# Shaping a nanobody against a DUF3892 protein

Our target is a DUF3892 domain-containing protein from Caldimonas.

Target sequence: MKEYEITCVTLAEGGTGHEHITHIGNLRGKWQLDLDTAISRIHQQLELFYTVDRHTGEHQYLRIVREEGKRPHLRVRAGGRWKDTLLELPPCNEHCALL

Starting nanobody: QVQLVESGGGLVQAGGSLRLSCAVSGRTSDIYVVGWFRQAPGKEREFVAGIYWAYDATYVADSAKGRFTISRDNAKNSVYLQMDSLKPEDTALYYCAASVRGLNKARRRASLYDYWGQGTQVTVSS

Backbone model:
Amino acid sequence: MKEYEITCVTLAEGGTGHEHITHIGNLRGKWQLDLDTAISRIHQQLELFYTVDRHTGEHQYLRIVREEGKRPHLRVRAGGRWKDTLLELPPCNEHCALL
Amino acid sequence: QVQLVESGGGLVQAGGSLRLSCAVSGRTSDIYVVGWFRQAPGKEREFVAGIYWAYDATYVADSAKGRFTISRDNAKNSVYLQMDSLKPEDTALYYCAASVRGLNKARRRASLYDYWGQGTQVTVSS
């Protein structure tokens, strides 16, 4: 099972919350995935995605969130808590190839 | 506590270049984003460029794309704004600012930055 670091996310125009993330990616790796593809790969147990805590070096994994009235989306969960880490990442850019 | 000190402003003719410096001191390990903002008389502060401290990520406002480049020197804890092909419309007081939180789209919103320098004046004559 492959694990990939996420260092960027793209938000939909006009959106600011986790449910508005449209892509996750890696700036150094120059790739990005659309949200539905990323969710499908996690659900099928093919791939895992994580962020790295800048103080501890801990890998903190993305989990699928299913809330009533919202589309499925991703958030970081670590230490038994949902975190806002993805919303603190820079946007992905034009150099990130869609995979 | 973080302190920011800008330098490098001045008077330049249109088409010229300037390099602004932002010296960052104090608890620099707390910084996620450094941004450059500018304010022309009678206008609100506007985002010019930003750099994420932990990532290889820089962003430049549309009005400055292709002309301005932001960079940093980790050894000196300094952030630079290289300003080429300057226009009279670039005349403004330029500020550097630092946020201790990560910002995505919000990197353009001055109110979300925690620390500010005093500013350095850039004047571009025709």

Every structure and every effect on binding that follows is computed by a model, and none is measured.

## CDR1 and the target's R54

We begin in the binder's CDR1 with Y to I at position 32, numbering each chain sequentially. This substitution is predicted to impair binding severely. The tyrosine rests against the target's R54, and with isoleucine the model cannot place the nanobody reliably. Losing the ring may unsettle that contact in this particular sequence, but we have no new contacts to check. The starting design remains our reference, the best design so far, on which each round builds.

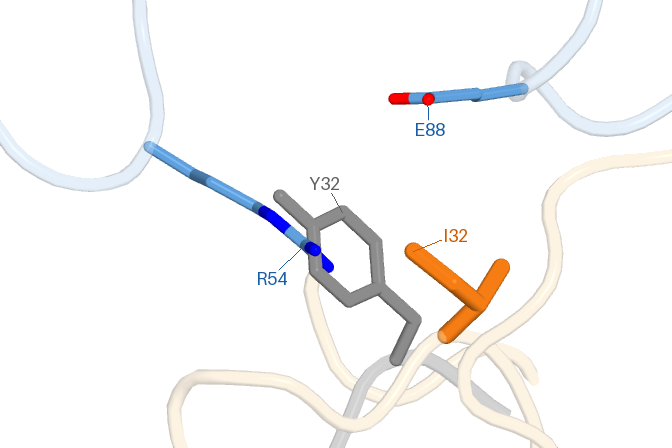
Y to I at binder position 32, with the old side chain in gray, the new one in orange and the target's R54 and E88 in blue. Throughout, dashed lines are the polar contacts of just the one model drawn; the discussion ignores those that don't recur across predictions.

Next door, I to N at position 31 is predicted to impair binding. I31 hydrogen bonds to the target's R54 through its backbone, which asparagine could also do in principle. Yet the variant has no dependable bound structure, so the cause stays open. Perhaps a polar side chain changes how the loop sits. We keep I31.

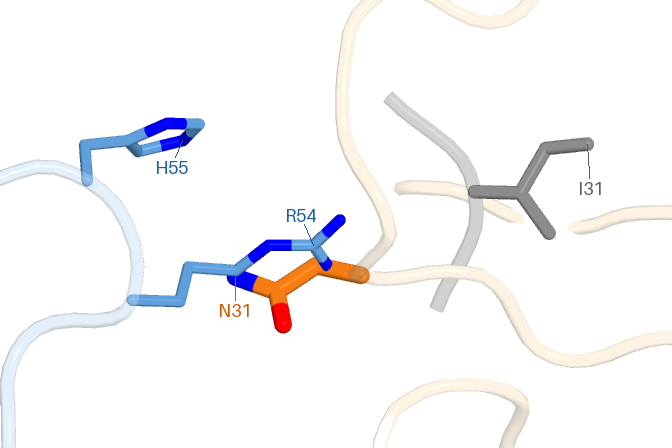
I to N at binder position 31, laid onto the earlier design's pose beside the target's R54 and H55.

## CDR2, CDR3 and the target's proline pair

Round three brings Y to V at position 55, in CDR2, and is predicted to impair binding sharply. The tyrosine lies against the target's T7, on a strand, and L89 and P90, in a loop. With valine, no convincing complex emerges. A short, branched side chain probably cannot span that surface, and Y55 stays.

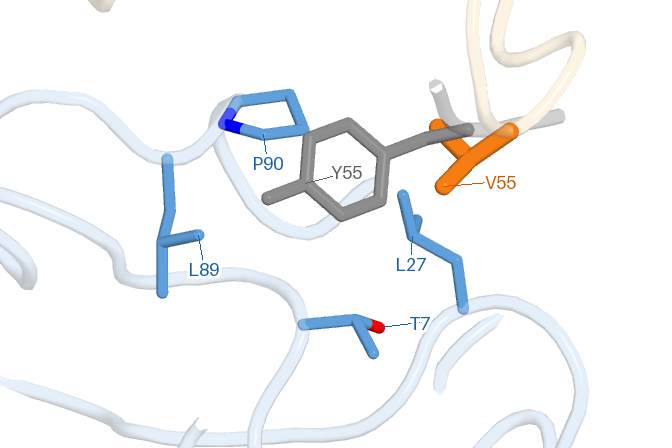
Y to V at binder position 55, with the target's T7, L27, L89 and P90.

Round four makes two substitutions: A to Q at position 54 in CDR2, and R to Y at position 107 in CDR3. Together they are predicted to improve binding. The alanine only grazes the target's R28, whereas the longer glutamine settles against the target's R54. At position 107, the arginine's glancing contact with the target's P91 becomes real packing, a natural job for an aromatic ring next to proline. The binder's K105 also gains a hydrogen bond to the target backbone at G15. We cannot divide the credit from this round, and both substitutions enter the new reference.

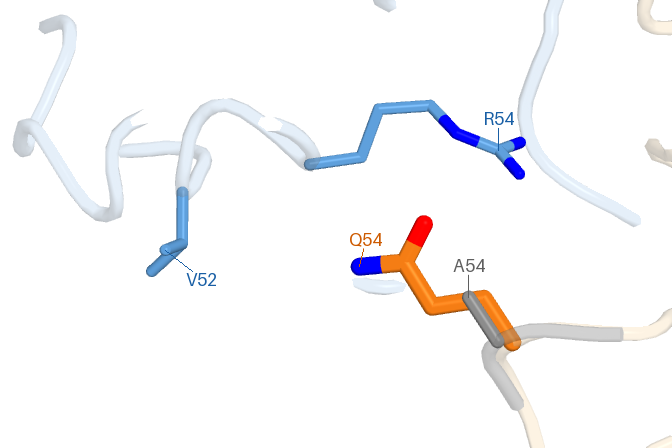
A to Q at binder position 54, with the target's V52 and R54.

In CDR3, N to Y at position 104 is predicted to impair binding. The asparagine hydrogen bonds to the target backbone at V9 and L89 and touches L11. Tyrosine spreads over the target's V9, T10, L11, P90 and P91, and bonds to the backbone of L11 instead. Its neighbour K105 shifts from the target's L11 and A12 to P91, which the binder's Y52 no longer reaches. The broader footprint apparently does not replace a compact amide bridging two stretches of backbone, so we retain N104.

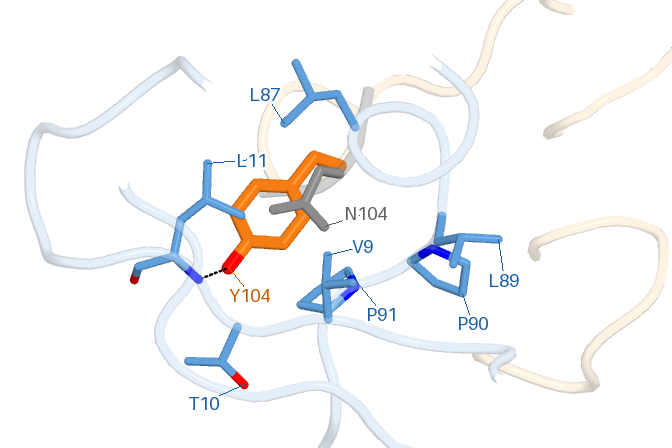
N to Y at binder position 104, among target residues including V9, L11, L89 and P91.

Round six pairs Y to M at position 52, in CDR2, with G to K at position 102, in CDR3. The combination is predicted to impair binding. Y52 covers the target's P90 and P91, while methionine reaches only P90. Lysine leans on the target's E88, in a short helix that glycine hardly meets. New contacts form elsewhere with the target's L87, E88 and N93, but the binder's S29, I31 and Y32 all let go of the target's R54. Either substitution could be responsible, and neither goes forward.

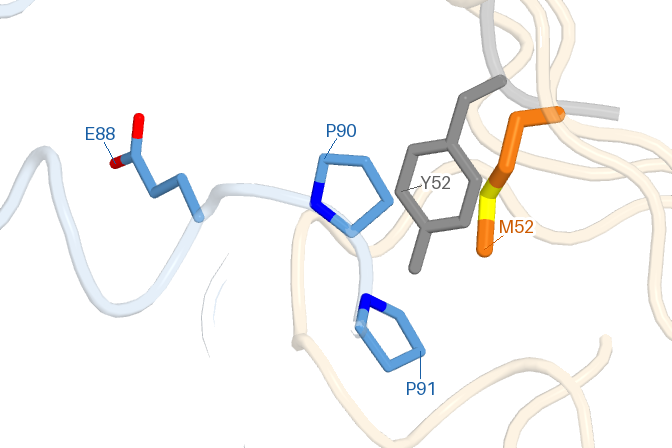
Y to M at binder position 52, with the target's E88, P90 and P91.

Now take Y to T at position 107, which is predicted to impair binding. The tyrosine sits against the target's P91, and threonine finds no lasting partner. The binder's Y59 also loses its packing with the target's P90 and its hydrogen bond to P91, although N104 gains a backbone bond to the target's L87. This suggests that the ring supports nearby contacts as well as making its own. Y107 stays.

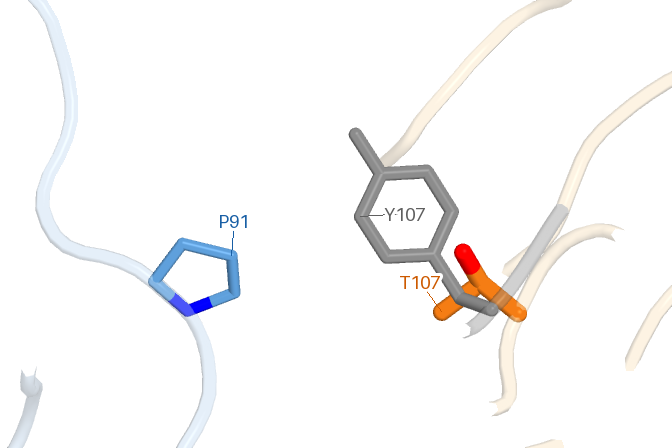
Y to T at binder position 107, next to the target's P91.

## Between the target's R54 and E88

Round eight repeats Y to I at position 32, now in a binder carrying Q54 and Y107. Here it is predicted to improve binding. In this reference the tyrosine packs against the target's R54 and E88 and hydrogen bonds to E88. Isoleucine gives up the bond but stays against both, presumably using the hydrocarbon portions of those charged side chains.

Other contacts rearrange. The binder's Y55 leaves the target's L89 and P90 and hydrogen bonds to E5. In CDR3, N104 gains a bond to the target backbone at P90, and K105 trades one at G15 for one at L11. The same substitution fares very differently in round one, so its effect depends on the surrounding sequence, perhaps because the intervening pair steadies the complex. I32 joins the reference.

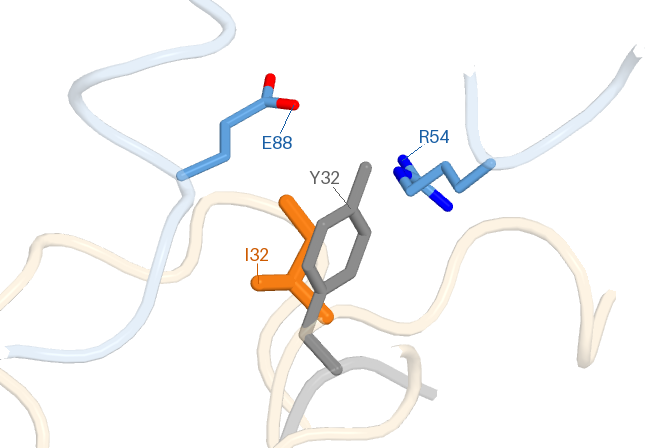
Y to I at binder position 32, with the target's R54 and E88.

## CDR2 along the target's P90 and P91

Back in CDR2, we have Y to M at position 59, and it is predicted to impair binding. Tyrosine does two jobs here, lying against the target's P90 and P91 and hydrogen bonding to the P91 backbone. Methionine holds no stable contact at all. A flexible, nonpolar chain seems a poor replacement for a flat ring with a hydroxyl, and we keep Y59.

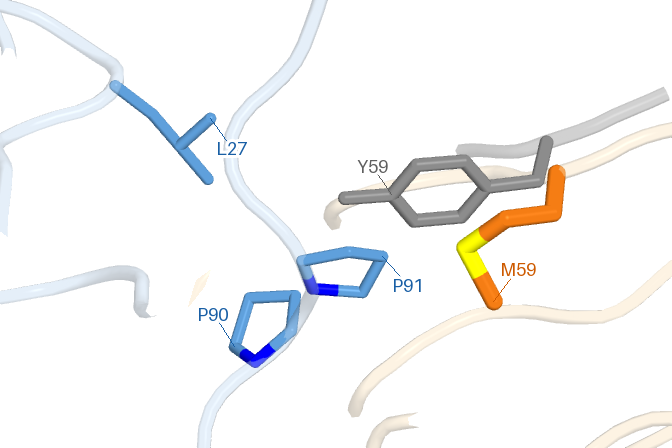
Y to M at binder position 59, with the target's L27, P90 and P91.

Round ten, Y to R at position 52, is predicted to impair binding greatly. In the current reference this tyrosine covers the target's L89, P90 and P91. With arginine, the model settles on no trustworthy arrangement. A plausible reading is that a charged, flexible side chain suits this nonpolar patch badly. The reference stands.

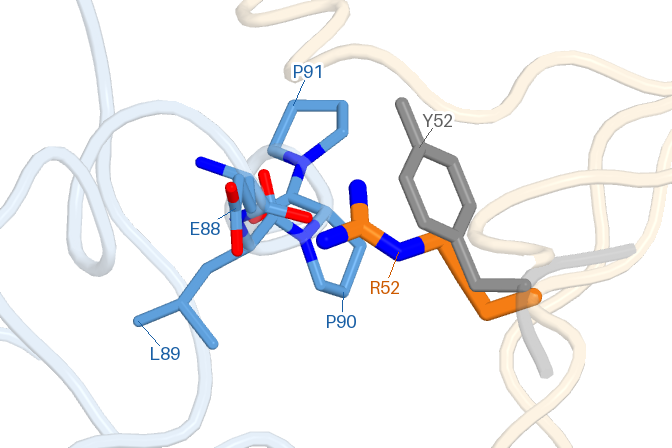
Y to R at binder position 52, laid onto the earlier design's pose near the target's E88, L89, P90 and P91.

What about Y to V at position 52? This too is predicted to impair binding by a wide margin. Of the tyrosine's partners, valine keeps only the target's P90. CDR2 picks up contacts with the target's L27 and R28, while the binder's Q54 loses the target's V52 and R54, and I32 loses the target's E88. Being nonpolar is evidently not enough. Alongside methionine and arginine, this points to a need for the broad ring, and Y52 remains.

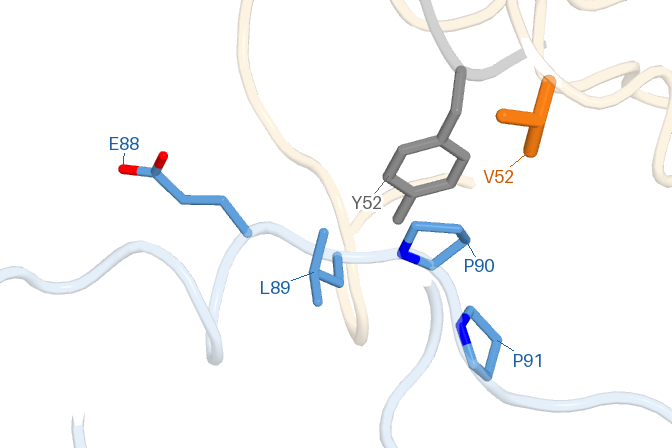
Y to V at binder position 52, with the target's E88, L89, P90 and P91.

## Around the target's short helix

In CDR3, L to F at position 103 is predicted to leave binding about the same. Both side chains merely brush the target's L87, so the larger ring appears to have little to work with. We carry on with leucine.

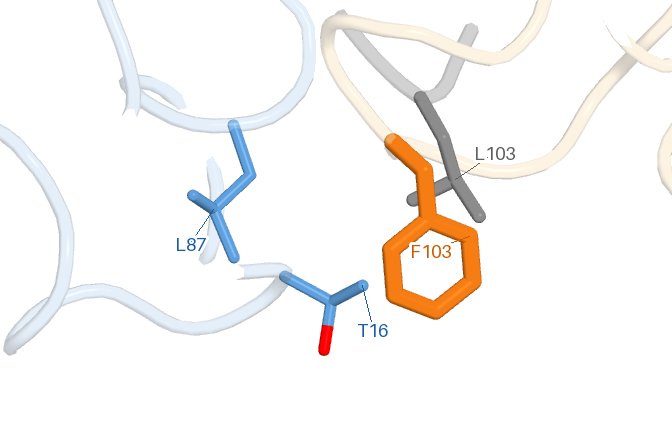
L to F at binder position 103, with the target's T16 and L87.

Round thirteen is I to V at position 32, in CDR1, and it is predicted to impair binding strongly. Isoleucine packs against the target's R54 and E88, whereas valine, just one carbon smaller, scarcely reaches either. The binder's Y55 regains the target's L89, without making up the loss. Reach seems to matter closely here: in this background isoleucine does better than both a larger and a smaller residue, and it stays.

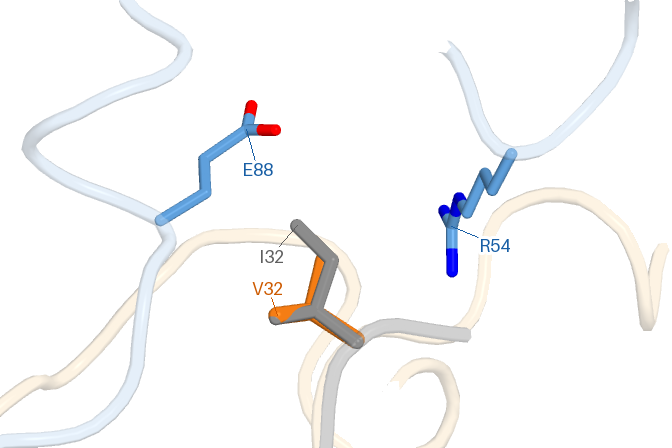
I to V at binder position 32, with the target's R54 and E88.

## Along the CDR3 loop

Next, R to N at position 101 is predicted to impair binding. Neither residue has a persistent contact with the target, so direct contacts do not explain the result. The binder's N104 does lose its hydrogen bond to the target backbone at P90, which may signal a change in loop shape without being the cause. We keep R101.

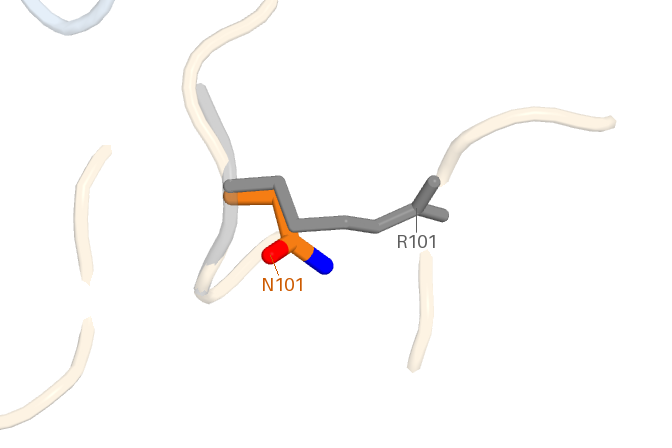
R to N at binder position 101, with no target residue close enough to be drawn.

With K to P at position 105, round fifteen is predicted to improve binding. The lysine hydrogen bonds to the target's L11 backbone and forms a salt bridge with E13. Proline gives up both and nestles against L11. Its ring may offer a good nonpolar fit while restricting the loop's motion, and an exposed salt bridge is often worth little in water. The bond from N104 to the target's P90 disappears here as well, so that bond looks dispensable. P105 enters the reference.

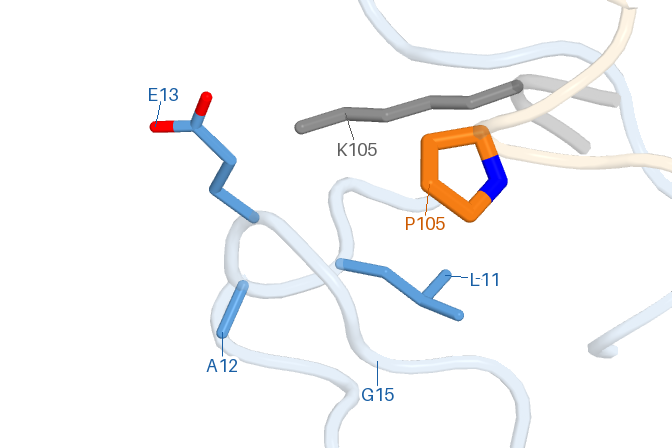
K to P at binder position 105, with the target's L11, A12, E13 and G15.

## CDR2 near the target's L27 and P90

In CDR2, A to T at position 57 is predicted to impair binding heavily. Alanine sits against the target's P90. Threonine keeps that contact and adds the target's L27, and the binder's N104 recovers its bond to P90. Over in CDR1, however, D30 loses a backbone hydrogen bond to the target's R54. These changes do not readily explain so large a penalty, though a branched, polar side chain may crowd the site and nudge the nanobody. A57 stays.

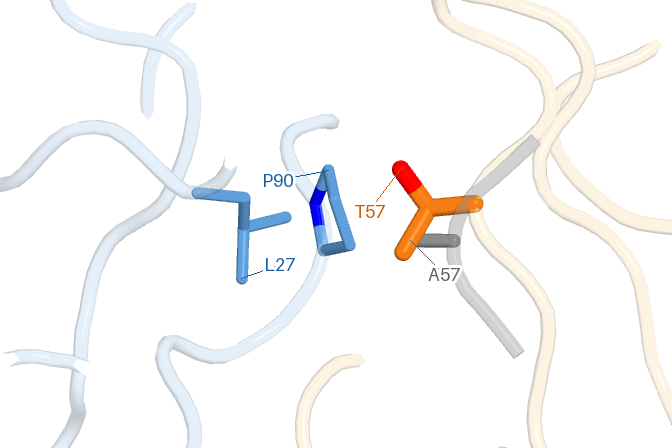
A to T at binder position 57, with the target's L27 and P90.

## The interface as a whole

The best design is the reference from round fifteen. It carries Y to I at position 32, A to Q at position 54, K to P at position 105 and R to Y at position 107. Together these are predicted to improve binding greatly over the start, and the model is confident in the interface.

Final nanobody: QVQLVESGGGLVQAGGSLRLSCAVSGRTSDIIVVGWFRQAPGKEREFVAGIYWQYDATYVADSAKGRFTISRDNAKNSVYLQMDSLKPEDTALYYCAASVRGLNPAYRRASLYDYWGQGTQVTVSS

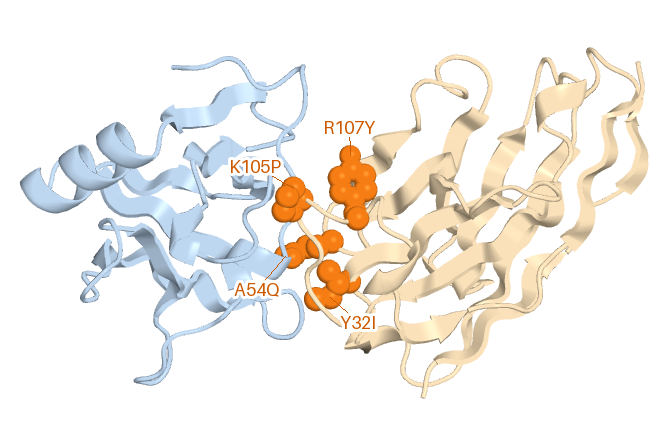
The whole final complex, with the target in pale blue, the binder in pale orange and the side chains that differ from the start as orange spheres.

So what does this target want? Around its P90 and P91, the predictions favor aromatic rings, supplied by the binder's Y52, Y59 and Y107, with a small alanine at position 57. They also favor tyrosine at binder position 55, which lies against the target's T7 and hydrogen bonds to E5.

At the target's R54, the favored design offers backbone hydrogen bonds from binder positions 29 to 31, with isoleucine preferred to asparagine at 31. The binder's Q54, never tested alone, packs against that arginine and bonds to the target backbone at V52. Isoleucine at position 32 meets the target's E88, and is preferred to tyrosine only in the background containing Q54 and Y107.

In CDR3, the predictions favor a compact asparagine at 104 to bridge the target backbone at V9 and L89, proline at 105 against the target's L11, and keeping R101 despite its lack of a steady contact. Position 103 accepts leucine or phenylalanine. The framework's K65 forms a modelled salt bridge with the target's E94, whose value is untested.

The predictions argue against replacing the tyrosines at binder positions 52, 55, 59 and 107 with nonaromatic residues, enlarging 57 or 104, or shortening I32. They favor side chains sized to their sites, and added contacts alone are no promise of better predicted binding.